# Editing an antibody Fv against the LexA repressor

The target was the LexA repressor from Bacillota: MQQLSPREADILEVIRTSIDAGVVPSVREICARLGIKSTSTVHRYLTSLQEKGYILREDNLNRSIRLPHSEVTRVPVVGTVAAGQPILAEEVIEDYLPVALHGDAKELFALRVRGDSMINVGIFDGDLIVARRCETARNGEIVVALVDDEATVKRFYKENGGYRLQPENDAMEPIYTDHVVVLGRVAALYREF

The starting Fv was: VH: EVQLVQSGAEVKKPGASVKVSCKASGYTFTSYVIHWVRQAPGQGLEWIGGILLELNSKYYRRKFQGRVTMTADTSTSTVYMELSSLRSEDTAVYYCARTAIFEGSSSGVFGYWGQGTLVTVSS VL: DVQVTQSPSSLSASVGDRVTITCRSSQSVYESNGKYFSSWYLHKPGKAPQLLIYDASTRASGVPDRFSGSGSGTDFTLTISSLQPEDFATYYCLQLIKKLWTFGQGTKVEIK

Here is the predicted structure of the unmutated complex.
Amino acid sequence: MQQLSPREADILEVIRTSIDAGVVPSVREICARLGIKSTSTVHRYLTSLQEKGYILREDNLNRSIRLPHSEVTRVPVVGTVAAGQPILAEEVIEDYLPVALHGDAKELFALRVRGDSMINVGIFDGDLIVARRCETARNGEIVVALVDDEATVKRFYKENGGYRLQPENDAMEPIYTDHVVVLGRVAALYREF
Amino acid sequence: EVQLVQSGAEVKKPGASVKVSCKASGYTFTSYVIHWVRQAPGQGLEWIGGILLELNSKYYRRKFQGRVTMTADTSTSTVYMELSSLRSEDTAVYYCARTAIFEGSSSGVFGYWGQGTLVTVSS
Amino acid sequence: DVQVTQSPSSLSASVGDRVTITCRSSQSVYESNGKYFSSWYLHKPGKAPQLLIYDASTRASGVPDRFSGSGSGTDFTLTISSLQPEDFATYYCLQLIKKLWTFGQGTKVEIK
Repeated sequence: MQQLSPREADILEVIRTSIDAGVVPSVREICARLGIKSTSTVHRYLTSLQEKGYILREDNLNRSIRLPHSEVTRVPVVGTVAAGQPILAEEVIEDYLPVALHGDAKELFALRVRGDSMINVGIFDGDLIVARRCETARNGEIVVALVDDEATVKRFYKENGGYRLQPENDAMEPIYTDHVVVLGRVAALYREF
Repeated sequence: EVQLVQSGAEVKKPGASVKVSCKASGYTFTSYVIHWVRQAPGQGLEWIGGILLELNSKYYRRKFQGRVTMTADTSTSTVYMELSSLRSEDTAVYYCARTAIFEGSSSGVFGYWGQGTLVTVSS
Repeated sequence: DVQVTQSPSSLSASVGDRVTITCRSSQSVYESNGKYFSSWYLHKPGKAPQLLIYDASTRASGVPDRFSGSGSGTDFTLTISSLQPEDFATYYCLQLIKKLWTFGQGTKVEIK
């Protein structure tokens, strides 16, 4: 894969996030999300991303952007993660989950949810979430983060010179912190019955 | 005001598919689960499944696994339920419902409902 | 499979009667922060279901105070303290159990 410019990477991330949410973004929606005023600028970046092999599309078709098809892969299911320990260290991997998500499967990990902090969005205790490894997040995204040396699932907000990790449970208080370690962004939910 | 408006009644033959739409308004479309519930004539309410777009999360009751597909179009704020390989027992009124969140509640209640869509499967 | 059973399946009652409907599940209903994911709905022909009670015992906005709910664990009850003519309907409980939503089979309330 060829190197991406910062702006190409931004556009690709909007595309990946949208497709993972089941939505094929239009050029106008990409413009709006990234504050790009000209659709021709986005078209140029999309052409570059396509030439570099990061996306597929049909020219002249609205909402035709696709990610290259990925095979079903085995995503490591991680156990308890402590501060300073690599998320994919062999000693924390408990199982593997077959997943069909777009993008690089090497960046995926799964975590079993403990507790009720995300019940408003339908994530229940004992569910498996699949996250894409990252160190940053946008406001409102659901992340896996380290708080007090334990992984937690919350909505991420950067505000007021610090961070707010928001539970999706009306009975729980947000976590406010000056320092957060984001481990990944949640991309999928898997539930055993 | 949260509103869910469903597509009109459908008549289908056994073995066909039906796709019922539910257009949502008055809230942030991708952040809430949309559930589908049906009622066959003379029967009770039956939960089919739910969809949350933000997490690519779709859950179906086992009875419907393999025959039901839930999708959405965020540009129109519309959720779809498609039921394939229709049988006469699939004749029912199909409802979409959204979870309601009340101050101090744990959430997960079906507080907002569409008007219902009658699907008739007859040979 | 999880089963949710309402009792009775139907009943006839007079205006002013006290009506009690029970809802029993084969397994415990999901609980978060002391509140059960158990709710009650009223359903009349040609209309969408209407929420009456949520979190087992909390009345939804605009629901008359003759409706009350109670229960915990596997057993839940809807009570109508004094039946009114507009309460002629079918009533359903809805439970979250093992991460699945399951309706009771319904209780048809008919006025004598």

The site centred on target residues Asp116 to Asp127, where a helical turn (Ile119, Asn120, Val121) ran into a loop carrying Phe124. Around it lay a largely hydrophobic stretch from Val186 to Phe193 and an acidic loop from Glu168 to Ala171.

All structures were predicted, and every effect on binding was computed from them rather than measured. Numbering runs sequentially along each chain, with no antibody scheme.

## Heavy-chain Leu52 to Ile

Leu52 sat in CDR-H2, its contacts unknown because the starting Fv could not be placed reliably on the target. With Ile, the predicted effect was large and positive, and this mutant became the running best. Ile52 lay against target Gly122. Branching nearer the backbone may have suited the close approach that a glycine allows.

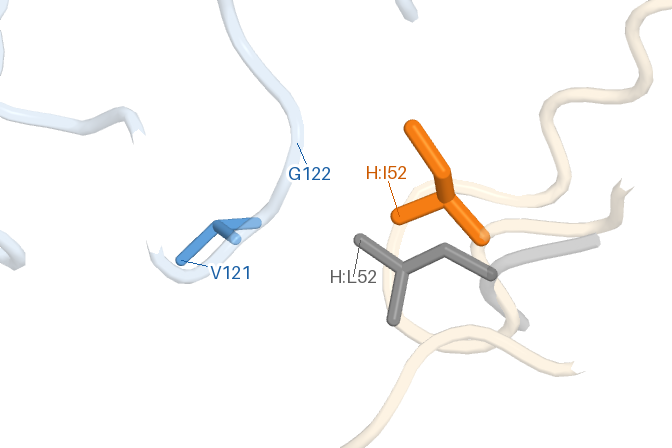
Heavy-chain Leu52 to Ile by target Val121 and Gly122, with the old side chain gray, the new one orange and the target blue. Each close-up shows one of several predicted models, with close polar atoms joined by dashes; the text follows the consensus of the predictions, so the two can differ.

## Heavy-chain Val33 to Asn and Thr99 to Lys

Val33 in CDR-H1 had grazed target Val121, while Thr99 in CDR-H3 had no consistent contact. The pair came out ahead in the prediction and was kept. Asn33 hydrogen-bonded to the Val121 backbone, Lys99 brushed target Asn120, and hydrogen bonds to target Asn169 and Asp170 appeared elsewhere. The added polar contacts probably helped, though neither edit could be credited alone.

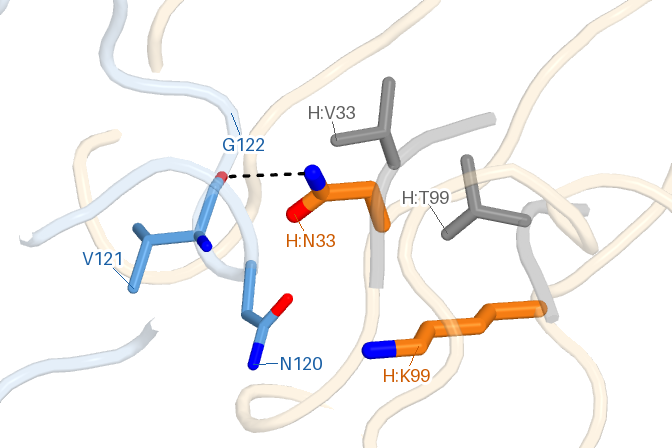
Heavy-chain Val33 to Asn and Thr99 to Lys by target Asn120, Val121 and Gly122.

## Heavy-chain Gly108 to Leu

Gly108 in CDR-H3 had no lasting hold on the target. Leu came out level in the prediction and was not adopted. It packed against target Ile119, Asn120 and Phe124, so the contacts did not explain the lack of gain.

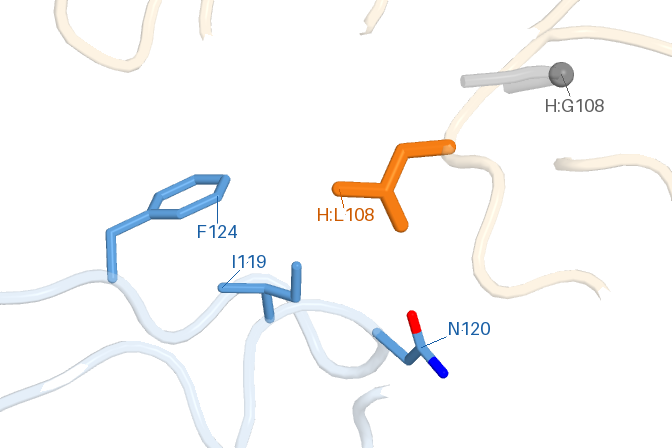
Heavy-chain Gly108 to Leu by target Ile119, Asn120 and Phe124, with the old binder superposed on the new pose.

## Heavy-chain Ile52 to Arg and Gly104 to Arg

Ile52 had rested on target Gly122, and Gly104 in CDR-H3 had skimmed target Asn120 and Asp170. The mutant fell far behind in the prediction and was dropped. No reliable pose remained. A long, charged side chain may have been hard to accommodate at either position.

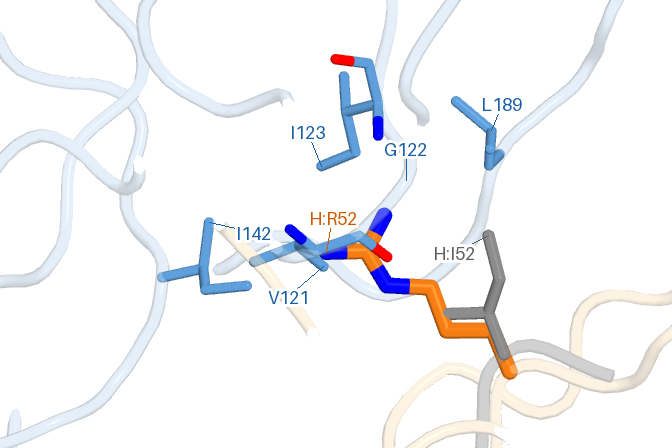
Heavy-chain Ile52 to Arg, superposed on the earlier pose, by target Val121, Gly122 and Leu189.

## Light-chain Tyr30 to Arg

Tyr30 in CDR-L1 had hydrogen-bonded to target Asp116 and leaned on Ile119 and Phe124. The predicted effect was negative, so Tyr stayed. Arg formed a salt bridge with Asp116 but gave up the packing, suggesting that charge could not replace the ring.

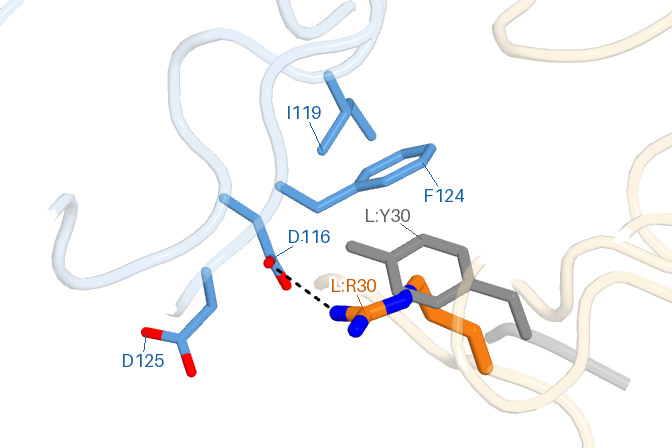
Light-chain Tyr30 to Arg by target Asp116, Ile119 and Phe124.

## Heavy-chain Leu55 to Val

Leu55 in CDR-H2 had lain against target Ile123 and Val186. Val came out behind in the prediction and was discarded. It touched target Val186, Ala188 and Leu189 but lost Ile123, probably for lack of reach.

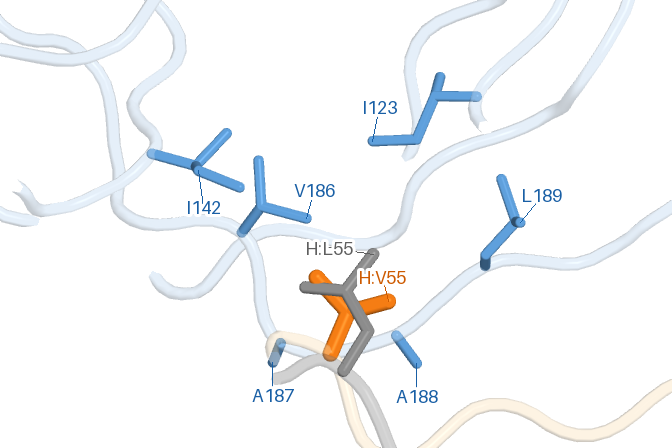
Heavy-chain Leu55 to Val by target Ile123 and Val186 through Leu189.

## Heavy-chain Asn33 to Val and Ser105 to Gly

Asn33 had bonded to the backbone of target Val121, and the backbone of Ser105 in CDR-H3 to target Asp170. Together the edits had a negative predicted effect and were set aside. Both hydrogen bonds gave way to glancing contacts. Val lacks a polar side chain and Gly may have loosened the loop; either could have been responsible.

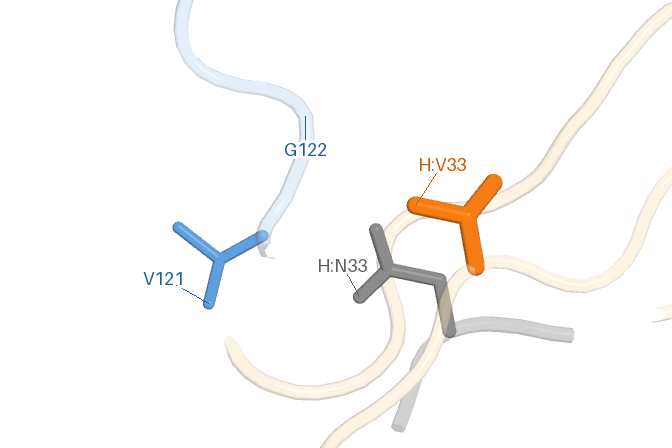
Heavy-chain Asn33 to Val by target Val121 and Gly122.

## Heavy-chain Asn33 to Thr and Glu103 to Asp, light-chain Leu100 to Ile

Asn33 had held its bond to target Val121, Glu103 in CDR-H3 had grazed target Asp170, and Leu100 in CDR-L3 had met target Phe193. The prediction put this mutant behind the running best. Ile100 still reached Phe193, but Thr33 only brushed Val121 and Asp103 had no regular partner. The lost hydrogen bond was a plausible cause, though it was not isolated.

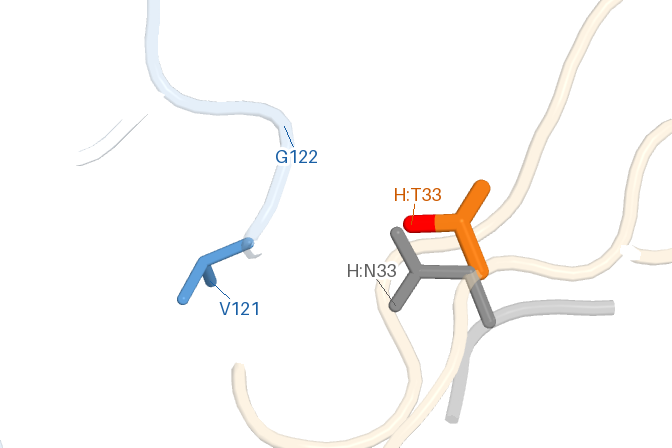
Heavy-chain Asn33 to Thr by target Val121 and Gly122.

## Heavy-chain Tyr59 to Lys, light-chain Ser32 to Lys

Tyr59 in CDR-H2 had packed against target Phe193, and Ser32 in CDR-L1 had hydrogen-bonded to target Asp116 and Asn169. The predicted effect was strongly negative, and neither edit was kept. The complex could no longer be modelled with confidence. Lost aromatic packing or crowding at the small Ser site might have been the cause.

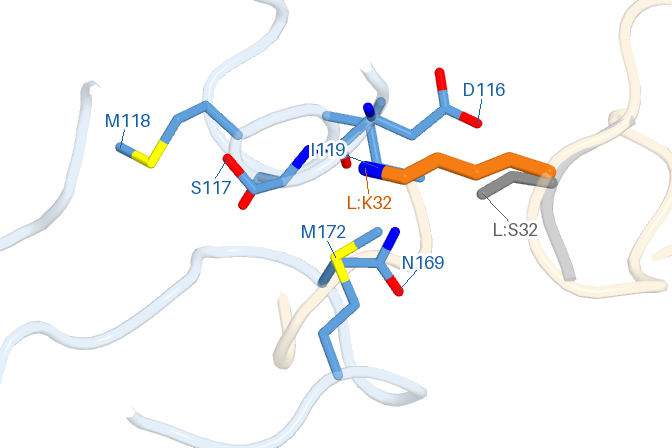
Light-chain Ser32 to Lys, superposed on the earlier pose, by target Asp116 and Asn169.

## Heavy-chain Asn33 to Val and Ser57 to Thr, light-chain Ile97 to Val

Asn33 and CDR-H2 Ser57 had bonded to the target backbone at Val121 and Leu189 respectively; Ile97 in CDR-L3 had no persistent contact. This mutant came out ahead in the prediction and became the running best.

Val33 now made a backbone-to-backbone hydrogen bond with target Asn120, as heavy-chain Ser31 did with Val121. Heavy-chain Tyr32 and Glu54 gained packing on the same turn, while some contacts with the acidic loop were lost. Thr57 only skimmed Leu189, and Val97 stayed off the target. CDR-H1 seemed to have settled closer to the helical turn. Since Val33 had also appeared in a losing mutant, the credit belonged to the combination.

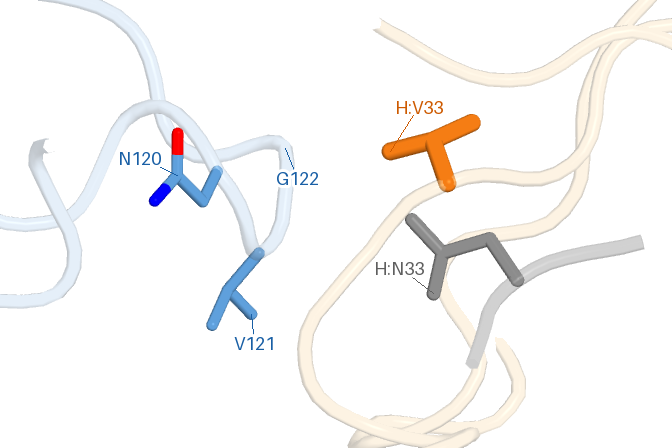
Heavy-chain Asn33 to Val by target Asn120, Val121 and Gly122.

## Heavy-chain Gly108 to Leu in the Thr57 background

Gly108 still lacked a steady partner. The predicted effect of Leu was positive, and it was carried forward. Leu108 covered target Ile119 and Phe124, and heavy-chain Ser106 gained a hydrogen bond to target Asn169. The same edit had been neutral earlier, so its value apparently depended on the intervening edits, perhaps through how they seated the loops.

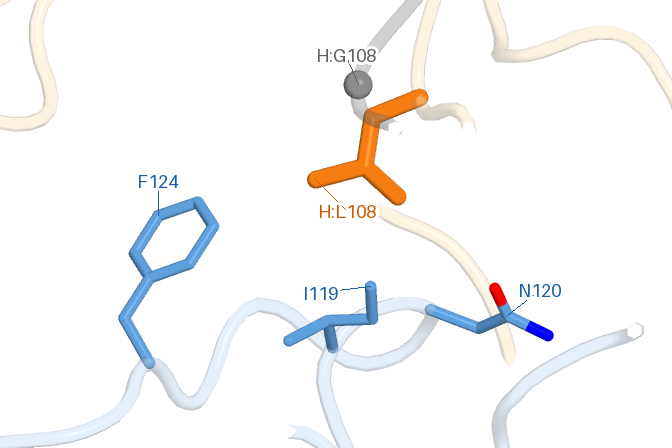
Heavy-chain Gly108 to Leu by target Ile119, Asn120 and Phe124.

## Heavy-chain Ser31 to Asp

Ser31 in CDR-H1 had bonded backbone to backbone with target Val121. The predicted effect was neutral, and Ser remained. Asp kept that bond and added a salt bridge to target Arg155, but sat near target Glu168, while packing on Val121 was lost elsewhere. Gains and costs probably cancelled.

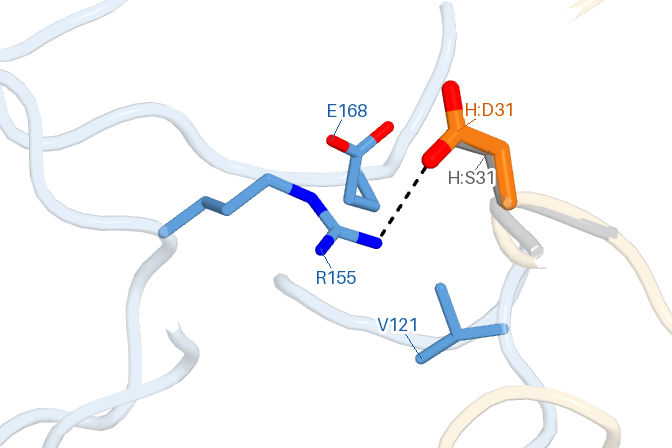
Heavy-chain Ser31 to Asp by target Val121, Arg155 and Glu168.

## Light-chain Lys99 to Asn

Lys99 in CDR-L3 had lain along target Phe124 and the like-charged Arg191, bonded to the Asp125 backbone and formed a salt bridge with Asp127. Asn came out far behind in the prediction and was rejected. It kept the packing and made hydrogen bonds, but the salt bridge was gone, as were the CDR-H1 backbone bonds. The charge pair may have helped to orient the whole Fv.

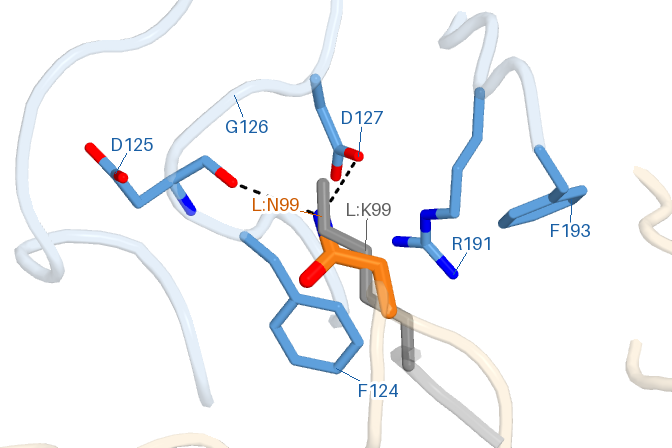
Light-chain Lys99 to Asn by target Phe124, Asp125, Asp127 and Arg191.

## Heavy-chain Ile52 to Tyr, light-chain Phe37 to Val and Lys99 to Leu

Ile52 had contacted target Val121, Gly122 and Leu189, Phe37 in CDR-L1 had covered target Ile119, and Lys99 had paired with target Asp127. A large negative predicted effect left the running best unchanged. Tyr52 retained only Leu189, Val37 lost contact, and Leu99 packed without polar bonds. Losing Lys99 had been costly by itself, but all three edits may have contributed.

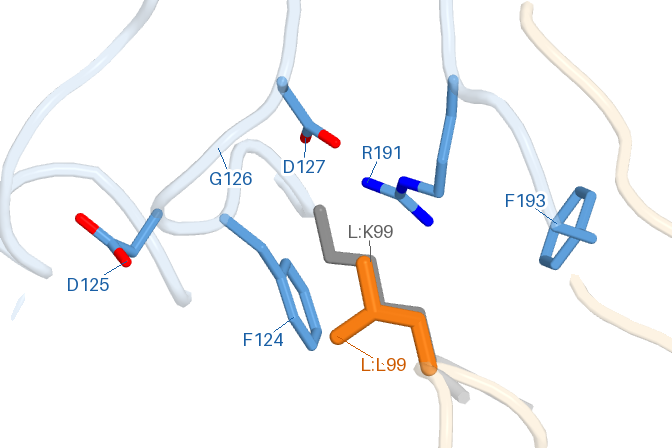
Light-chain Lys99 to Leu by target Phe124, Asp127 and Arg191.

## Heavy-chain Tyr32 to Phe

Tyr32 in CDR-H1 had rested against target Asn120. The prediction was essentially unchanged, so Tyr was retained. Phe made the same contact, suggesting that the hydroxyl added little.

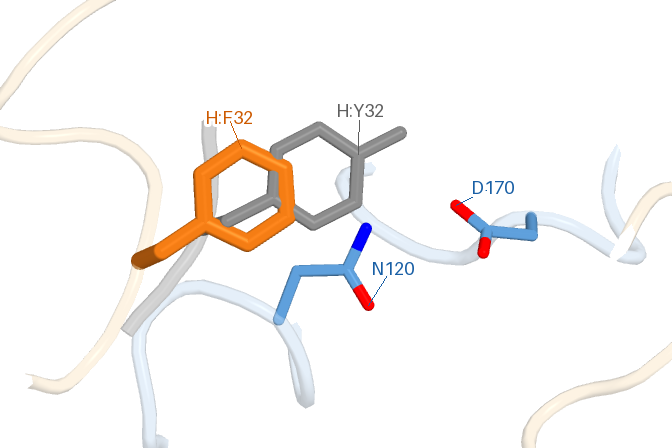
Heavy-chain Tyr32 to Phe by target Asn120 and Asp170.

## Heavy-chain Leu55 to Phe

Leu55 had by now spanned target Ile123, Val186, Ala187 and Leu189. Phe came out even in the prediction and was not taken up. It reached the same residues, although heavy-chain Val33 lost its backbone bond. Given the result with Val, this patch seemed to need reach without rewarding extra bulk.

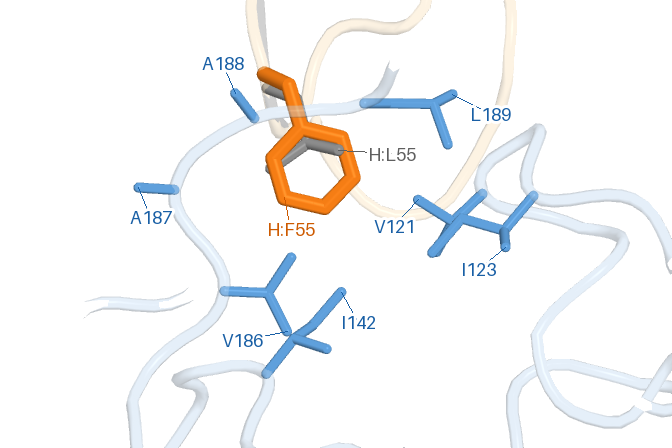
Heavy-chain Leu55 to Phe by target Ile123, Val186, Ala187 and Leu189.

## Heavy-chain Ile52 to Met

Ile52 had sat against target Val121, Gly122 and Leu189. Met made little predicted difference, and Ile stayed. Met kept Gly122 and Leu189, though packing on Val121 and around heavy-chain Leu55 thinned. The contacts did not explain why Met was tolerated when the original Leu had fared poorly, but the backgrounds differed.

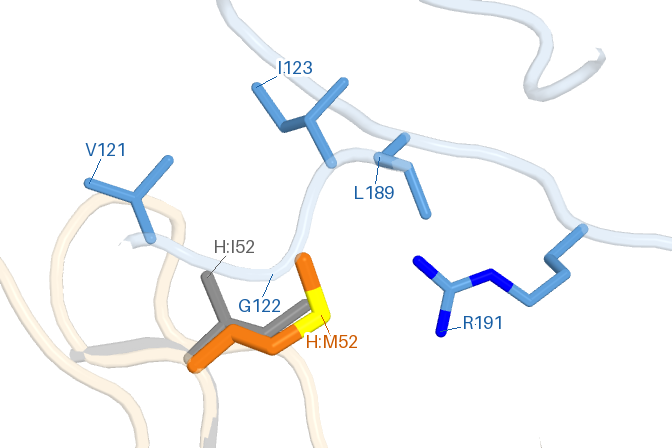
Heavy-chain Ile52 to Met by target Val121, Gly122 and Leu189, with the old binder superposed on the new pose.

## The resulting design

The overall best carried heavy-chain Leu52 to Ile, Ser57 to Thr, Thr99 to Lys and Gly108 to Leu, with light-chain Ile97 to Val. It came out far ahead of the start in the prediction, with a confidently modelled interface.

Its sequence was: VH: EVQLVQSGAEVKKPGASVKVSCKASGYTFTSYVIHWVRQAPGQGLEWIGGIILELNTKYYRRKFQGRVTMTADTSTSTVYMELSSLRSEDTAVYYCARKAIFEGSSSLVFGYWGQGTLVTVSS VL: DVQVTQSPSSLSASVGDRVTITCRSSQSVYESNGKYFSSWYLHKPGKAPQLLIYDASTRASGVPDRFSGSGSGTDFTLTISSLQPEDFATYYCLQLVKKLWTFGQGTKVEIK

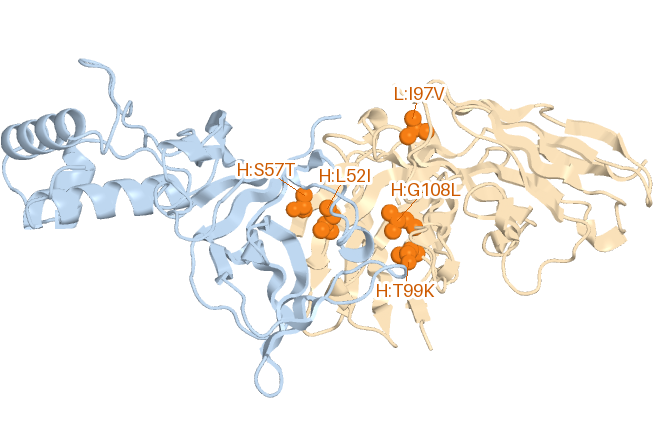
The whole final complex, with the target pale blue, the binder pale orange and side chains that differ from the start as orange spheres.

## What the predictions favored

In the heavy chain, the predictions favored hydrophobic side chains of suitable shape: Ile or Met at 52 over target Gly122, Leu or Phe at 55 reaching target Ile123, and, depending on background, Leu108 on target Ile119 and Phe124. Heavy-chain Tyr59 and light-chain Leu100 covered target Phe193. CDR-H1 held target Asn120 and Val121 through its backbone and an aromatic ring at 32.

Among polar contacts, the clearest preference was for light-chain Lys99 opposite target Asp127. Light-chain Tyr30 and Ser32 hydrogen-bonded to target Asp116. Heavy-chain Glu54 and Lys99 paired with target Arg155 and Asp170 respectively, though neither was tested alone.

The predictions disfavored shortening heavy-chain Leu55, removing the charge of light-chain Lys99, and trading the ring of light-chain Tyr30 for a salt bridge. Mutants that put Arg or Lys at the heavy-chain packing positions 52 and 59 also fell far behind, although each carried a second edit.